# Reshaping a minibinder for a bacterial putative oxidoreductase

The starting design is a 71-residue minibinder with three strands and two helices: MEFSFEITDEEDAKLAIEALKEAYRELGGKPSDDFSRNINVLYVNKETGRKYLVTMSVDDDDEDDFDDFFD

Its target is a bacterial putative oxidoreductase, or possibly one domain of it: MALPGDIRSESFCQSLVADAVEQLGGLSILVNNAGRQQYCETLEELTTEDFDATFKTNVYAPFWITRAALPHLQAGSAIINTTSVQAYKPSPILLDYAQTKACLAIFTKSLAKQVAKRGIRVNAVAPGPYWTVLQSSGGSRTRK

A model of the two together, with the target as the first chain:
């Protein structure tokens, strides 16, 4: 079932989670995969409006959706956040995007520590040539 | 240059891949004129009973990479 809407809206994110829980009769797995990116050759060309839209999609929406979902998650549940290699090796033409993916990676690590005692896992996956999983306090090995 | 990181939870990576594949199939294999930039998918894995909420954005670059990545 598809639920279209603008996740840059806090009220939509709240309604999305409420509707998902109602229609499914609960929630087991949350995948924060929505993302916005754009190319910008120079910092001076990056408008506040575009910067705001990228942050709302990539940073605020995962925060809003996850905060709304957490009361409905049980032990054995998982939150999986789609990050990017840009969080670690940023391209100069993806300045706003790279920042947001670094924010999401840190959010993943910090939240994992907070909810571990509830049996809830919080991990990151970076699509690309390799799949990556980020876990709080567990440390990651960097390749190449 | 390629980057890779150690997978600390392979099960969660598999869950994410299956969720994304199913979410794209629910949208008809690609974005369409009938969907907004932010399309979200609800589904239940009938074998495990797991209940998924997946957030999606419609972007030609991300979609092409996603299909190639899983095929």
């Amino acid at each position: 079932m598809a639920l279209p809407g603008d996740i840059r809206s806090e009220s939509f994110c709240q309604s999305l989670v409420a509707d998902a829980v109602e229609q499914l009769g609960g929630l087991s797995i949350l995948v924060n995969n929505a993302g916005r990116q754009q190319y910008c050759e120079t910092l001076e060309e990056l408008t506040t409006e575009d910067f705001d839209a990228t942050f709302k999609t990539n940073v605020y929406a995962p925060f809003w959706i996850t905060r709304a979902a957490l009361p409905h998650l049980q032990a054995g549940s998982a939150i999986i956040n789609t990050t990017s290699v840009q969080a670690y090796k940023p391209s100069p033409i993806l300045l706003d995007y790279a920042q947001t993916k670094a924010c999401l990676a840190i959010f993943t690590k910090s939240l994992a520590k907070q909810v571990a005692k509830r049996g809830i896992r919080v991990n990151a996956v970076a699509p690309g040539p390799y799949w990556t999983v980020l876990q709080s306090s567990g440390g990651s090995r960097t390749r190449k | 240059m390629e980057f890779s990181f150690e997978i600390t939870d392979e099960e969660d990576a598999k869950l994410a891949i299956e969720a994304l594949k199913e979410a794209y199939r629910e949208l008809g294999g690609k974005p369409s004129d009938d969907f907004s930039r932010n399309i979200n998918v609800l589904y239940v894995n009938k074998e495990t009973g797991r209940k998924y909420l997946v957030t999606m954005s419609v972007d030609d670059d991300d979609e092409d990479d996603f299909d190639d990545f899983f095929d």

Binder strand 2 pairs with the target's N-terminal strand, while strand 3 runs along target S28 to A34. Helix 1 lies against target I80 and W131 and forms a salt bridge from binder D12 to target R121. Helix 2 also meets target W131.

Every structure and effect described here is computed, not measured. Each step makes replacements in the parent, the best design so far.

## 1. I7F, L15S, N38H, F69Y

If the binder receives I7F, L15S, N38H and F69Y, it is predicted to bind less strongly. Binder F7 gains contacts including target V125, and H38 adds a hydrogen bond to target D6. However, S15 loses leucine's light contacts, Y69 trades target W131 for P127, and the shifted pose breaks binder D12's hydrogen bond to target N123. These losses may outweigh the gains, and the parent stays.

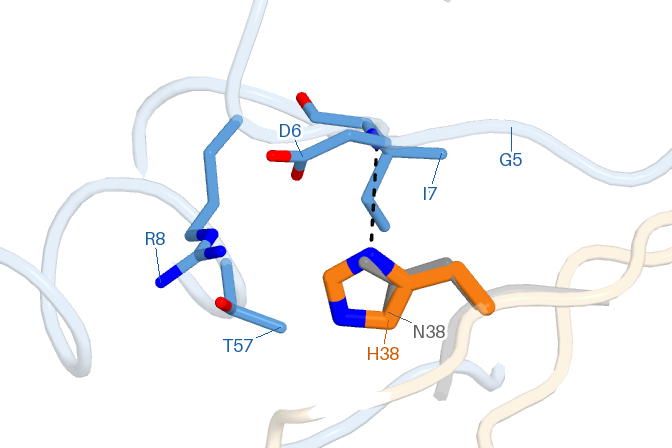
N38H beside target D6, I7 and R8, with the old side chain gray, the new one orange and target residues blue. These views use one predicted model apiece and draw its polar contacts as dashes; the text follows the consensus of the predictions, so the two can differ.

## 2. E2L, D12T, V54L, F69Y

Should E2L, D12T, V54L and F69Y be made, predicted recognition of the target deteriorates. Binder T12 touches target A78 and I80, but neutral threonine cannot keep the salt bridge to target R121. Binder Y69 leaves target W131, L54 still meets target V31, and L2 has no stable partner. The lost charge pair is one plausible cause, and the set is dropped.

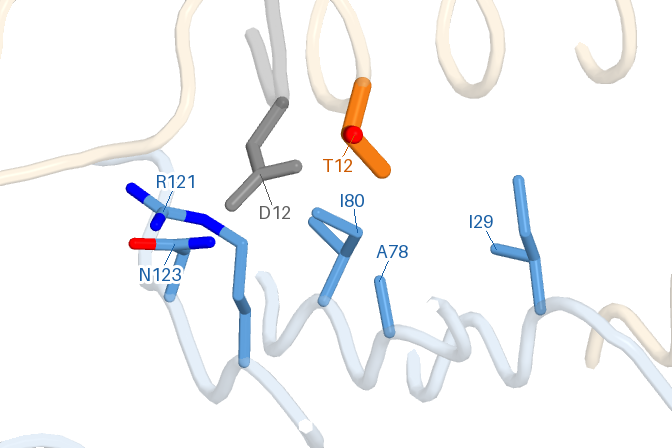
D12T with target A78, I80, R121 and N123.

## 3. E6Q, L42M

According to the prediction, E6Q and L42M make the binder about as good as before at holding the target. Binder Q6 moves from target R141 to Y88 and A126. Methionine, hydrophobic like leucine, preserves position 42's contacts, which may explain its tolerance. The parent stays.

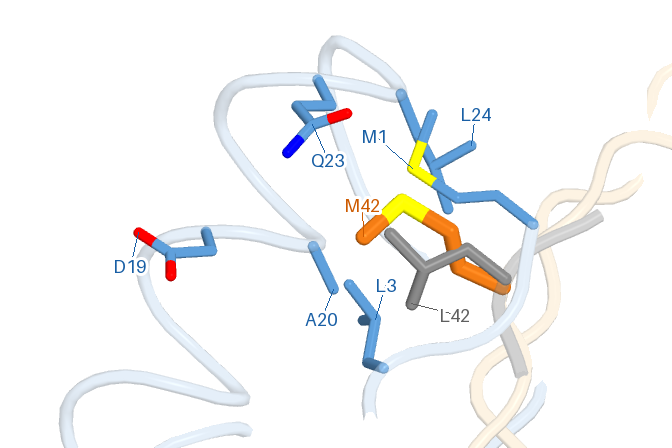
L42M among target M1, L3, A20, Q23 and L24.

## 4. F3Y, L53Y

Under F3Y and L53Y, the modelled interface becomes weaker. Binder Y53 keeps its backbone pairing but exchanges target L16 for I65. Its larger, hydroxyl-bearing ring may fit poorly among nonpolar target V17, A20 and L30. Binder position 3 also loses its faint contacts, so the cause is not isolated. Neither replacement is kept.

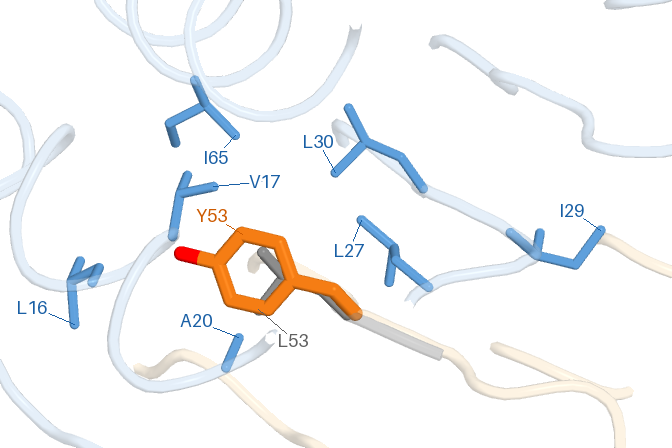
L53Y among target L16, V17, A20, L30 and I65.

## 5. E26I, N38D, L42H, R50L

Carrying E26I, N38D, L42H and R50L, the binder improves on its parent in predicted binding. Binder L50 rests on target S28 and I29 and removes a positive charge near target R121, plausibly relieving repulsion. Binder H42 and D38 preserve the strand pairing, although D38 sits near the like charge of target D6, and I26 only grazes target M1. No replacement earns the credit alone, and all four pass into the new parent.

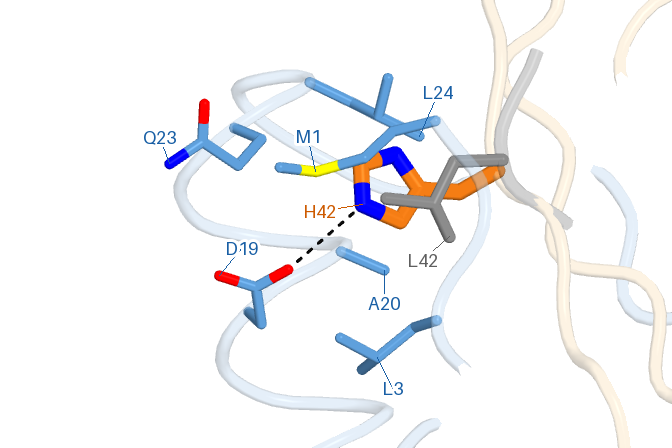
L42H with target M1, A20, Q23 and L24.

## 6. I39T, D65T

If I39T and D65T are introduced, the binder is expected to bind about as strongly. Binder T39 loosens the packing against target P4, while position 65 has no lasting contact before or after. Little seems to depend on either change, and the parent stays.

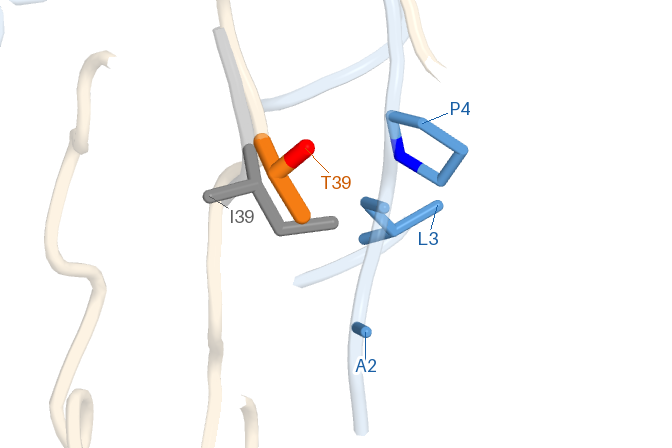
I39T beside target A2, L3 and P4.

## 7. Y43F, K51V, Y52L, T55R

Should Y43F, K51V, Y52L and T55R be made, predicted recognition deteriorates sharply. The variant cannot be placed reliably, leaving only the parent's contacts as clues. There, binder K51 lies along target L24 to L27, and T55 hydrogen-bonds to the backbone of target N33 and A34. Valine may be too short for the first site, or arginine too bulky for the second. Binder Y43 and Y52 touch less of the target. The set is discarded.

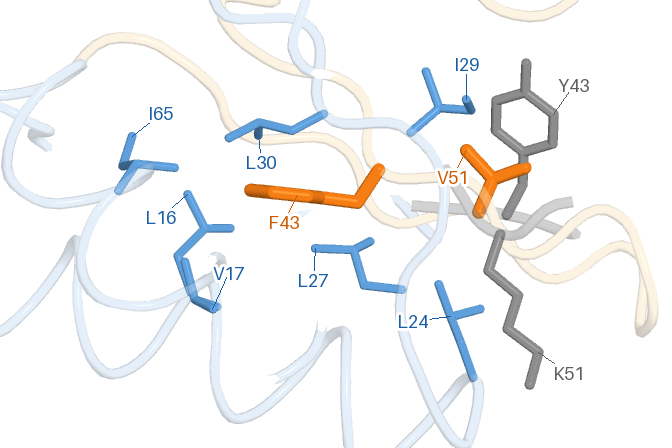
K51V and Y43F laid onto the parent's pose, near target L24, L27 and I29.

## 8. F3I, E6D, A16N, D64V

According to the prediction, F3I, E6D, A16N and D64V make the binder worse at holding the target. Binder D6 retains the hydrogen bond to target Y88, I3 reaches target P127, and V64 remains unengaged. Binder N16 puts a polar amide against hydrophobic target I80 and V125, a possible cost, while binder D12 loses contact with that isoleucine. The parent stays.

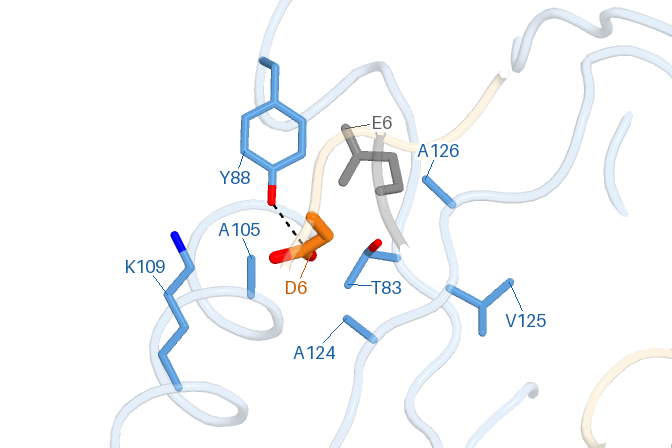
E6D near target Y88, K109 and A126.

## 9. S4A, I17H

Under S4A and I17H, the computed interface becomes stronger. Binder position 4 has no stable partner either way. Binder I17 has none in the parent, but H17 lies against target Y130 and W131, suggesting that a ring suits this aromatic patch. As the pose shifts, binder L20 also meets target W131, and E6 pairs its backbone with target A126. Both replacements are carried forward.

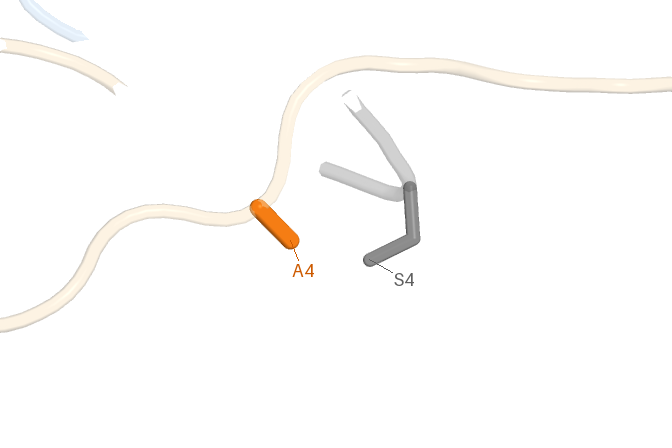
S4A with the old binder laid onto the new pose and no target residue close enough to draw.

## 10. I7V, D65E

Carrying I7V and D65E, the binder is predicted to bind better than its parent. Binder position 7 remains in light contact. Where binder D65 only brushes target Q37, E65 hydrogen-bonds to target S84 and Y97, probably because its extra methylene supplies the reach. Binder H17 also gains a hydrogen bond to the backbone of target W131. Both replacements join the parent.

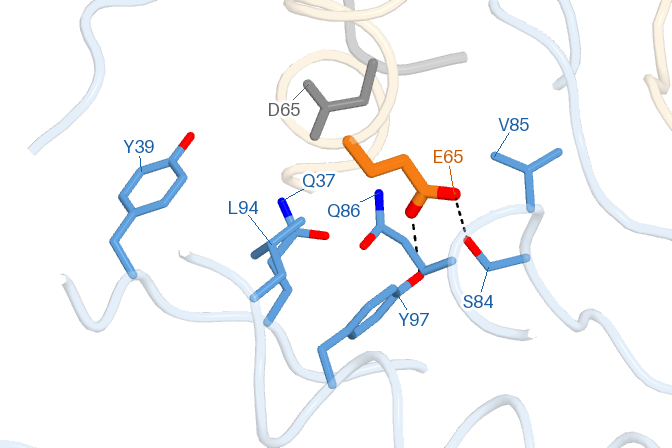
D65E with target Q37, S84 and Y97.

## 11. Y43F, D59A

If the binder receives Y43F and D59A, its predicted binding stays about the same. Either ring at position 43 just grazes target L24, and position 59 makes no stable contact, so the lost hydroxyl and charge seem dispensable. Neither replacement is kept.

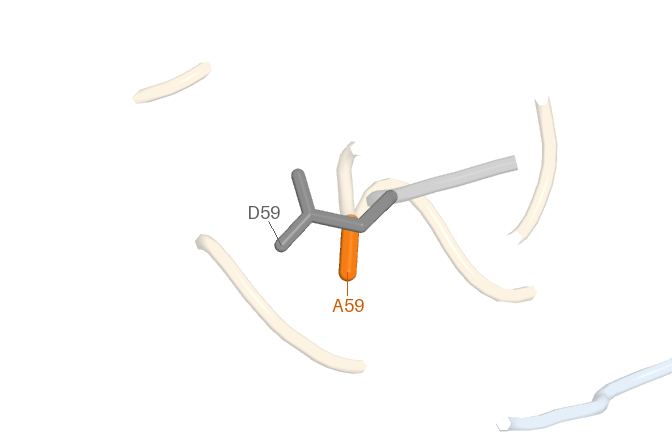
D59A, with no target residue near enough to show.

## 12. V44T, F66M

Should V44T and F66M be made, predicted recognition continues essentially unaltered. Binder T44 eases away from target L24, and M66 loses the ring's packing on target P127 and G128. The contacts do not explain why this costs so little. The parent stays.

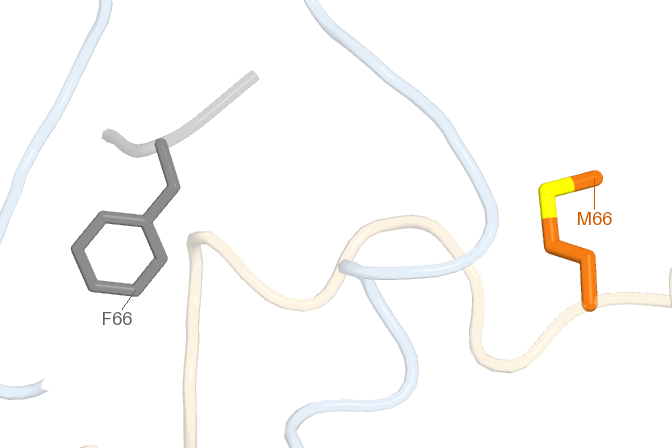
F66M with the old binder laid onto the new pose and no target residue within drawing range.

## 13. A16M, K30Y, V44I, Y52E

According to the prediction, A16M, K30Y, V44I and Y52E make the binder far worse at holding the target. No trustworthy pose emerges. In the parent, binder A16 tucks against target V31 and I80, where methionine may not fit, and Y52 covers target I29, a poor partner for a carboxylate. Disturbed packing of binder K30 on target L134, or V44 on target L24, could also contribute. The set is dropped.

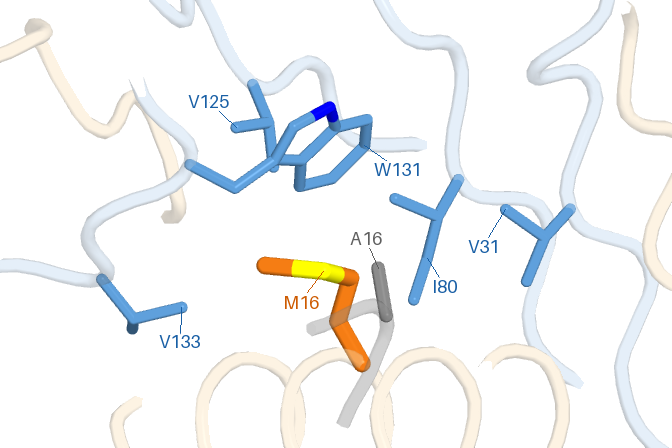
A16M near target V31, I80 and V125.

## 14. E6A, D12Q

Under E6A and D12Q, the modelled interface becomes much weaker. Binder Q12 still touches target R121 and N123, but without the salt bridge or hydrogen bond. Binder A6 loses its backbone pairing with target A126, as does binder F3 with target G128. Together with step 2, this suggests that the charge at position 12 matters, though neither step isolates it. The parent stays.

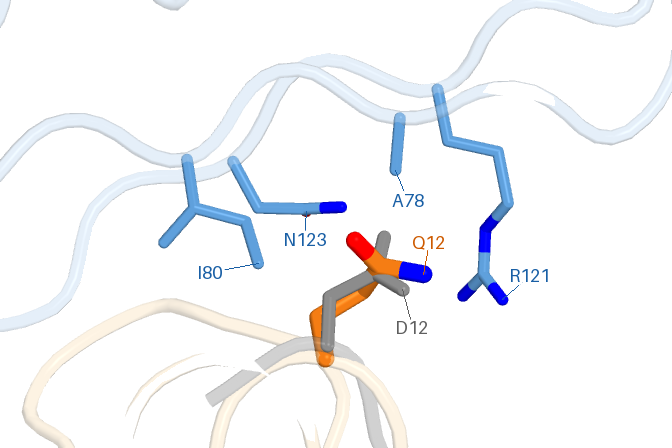
D12Q beside target I80, R121 and N123.

## 15. L15I, N40D, K51V, F70L

Carrying L15I, N40D, K51V and F70L, the binder is severely impaired in predicted binding relative to its parent. Its placement is uncertain, as in step 7, making the shared K51V a suspect: valine's side chain cannot hydrogen-bond to the backbone of target L24 and G25. Binder D40 could also bring charge against target L16, and L70 could weaken packing on target P129. Binder L15 has only light contacts to lose. Nothing is kept.

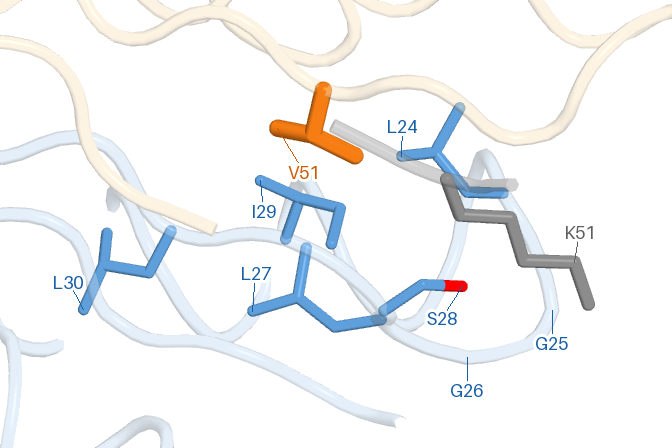
K51V laid onto the parent's pose, alongside target L24 through L30.

## 16. F3L, N40G

If F3L and N40G are introduced, the binder is expected to hold on about as strongly. Binder L3 keeps the backbone bond to target G128 and rests on target Y130 and W131. Binder G40 gives up target L16 but still pairs with target L3. The surviving backbone bonds may be what counts here, and the parent stays.

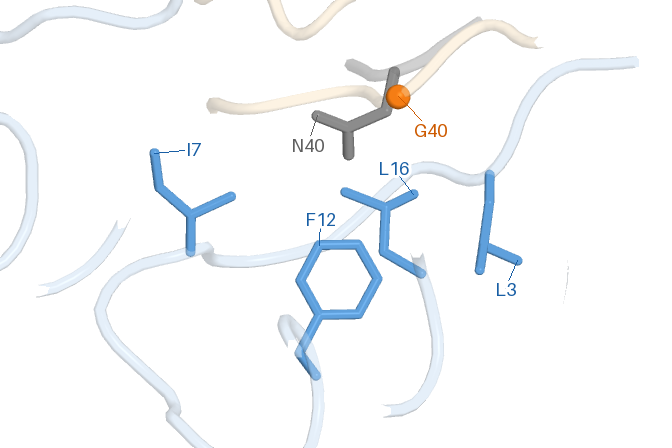
N40G near target L3, F12 and L16.

## 17. N40K, Y52L

Should N40K and Y52L be made, predicted recognition remains much the same. Binder K40 keeps the strand pairing and adds a salt bridge to target D19, while L52 still covers target I29. The new charge pair brings no evident net gain, perhaps because it competes with water. Neither replacement is kept.

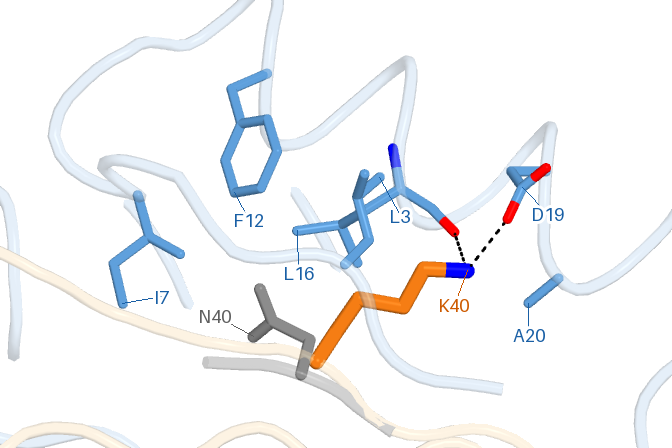
N40K with target L3, L16 and D19.

## The resulting design

The best design comes from step 10 and carries S4A, I7V, I17H, E26I, N38D, L42H, R50L and D65E. Its interface is modelled with confidence, and its predicted binding is far better than the starting design's.

Final sequence: MEFAFEVTDEEDAKLAHEALKEAYRILGGKPSDDFSRDINVHYVNKETGLKYLVTMSVDDDDEDEFDDFFD

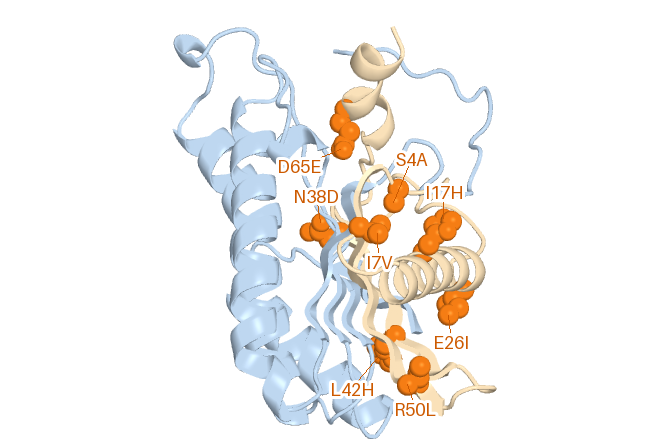
The final complex, with the target pale blue, the binder pale orange and side chains that differ from the start as orange spheres.

## What this target wants

The predictions favor a binder that pairs backbones with the target: strand 1 and its flanking loops along target A124 to G128, strand 2 along target M1 to G5, and strand 3 along target S28 to A34.

Side-chain preferences are inferences, since the replacements come in groups. On the binder, the predictions favor aspartate at 12 facing target R121, a small nonpolar residue at 16, histidine at 17 beside target W131, and glutamate at 65 reaching target S84 and Y97. Along strand 3 they favor an uncharged residue at 50, lysine at 51, a hydrophobic side chain at 52, leucine at 53 and threonine at 55. Binder positions 40 and 42 accept varied side chains while their backbone bonds persist.

The changes to avoid are those seen in poorer predictions: neutralizing binder D12, shortening K51, enlarging A16, L53 or T55, and placing a negative charge at 52.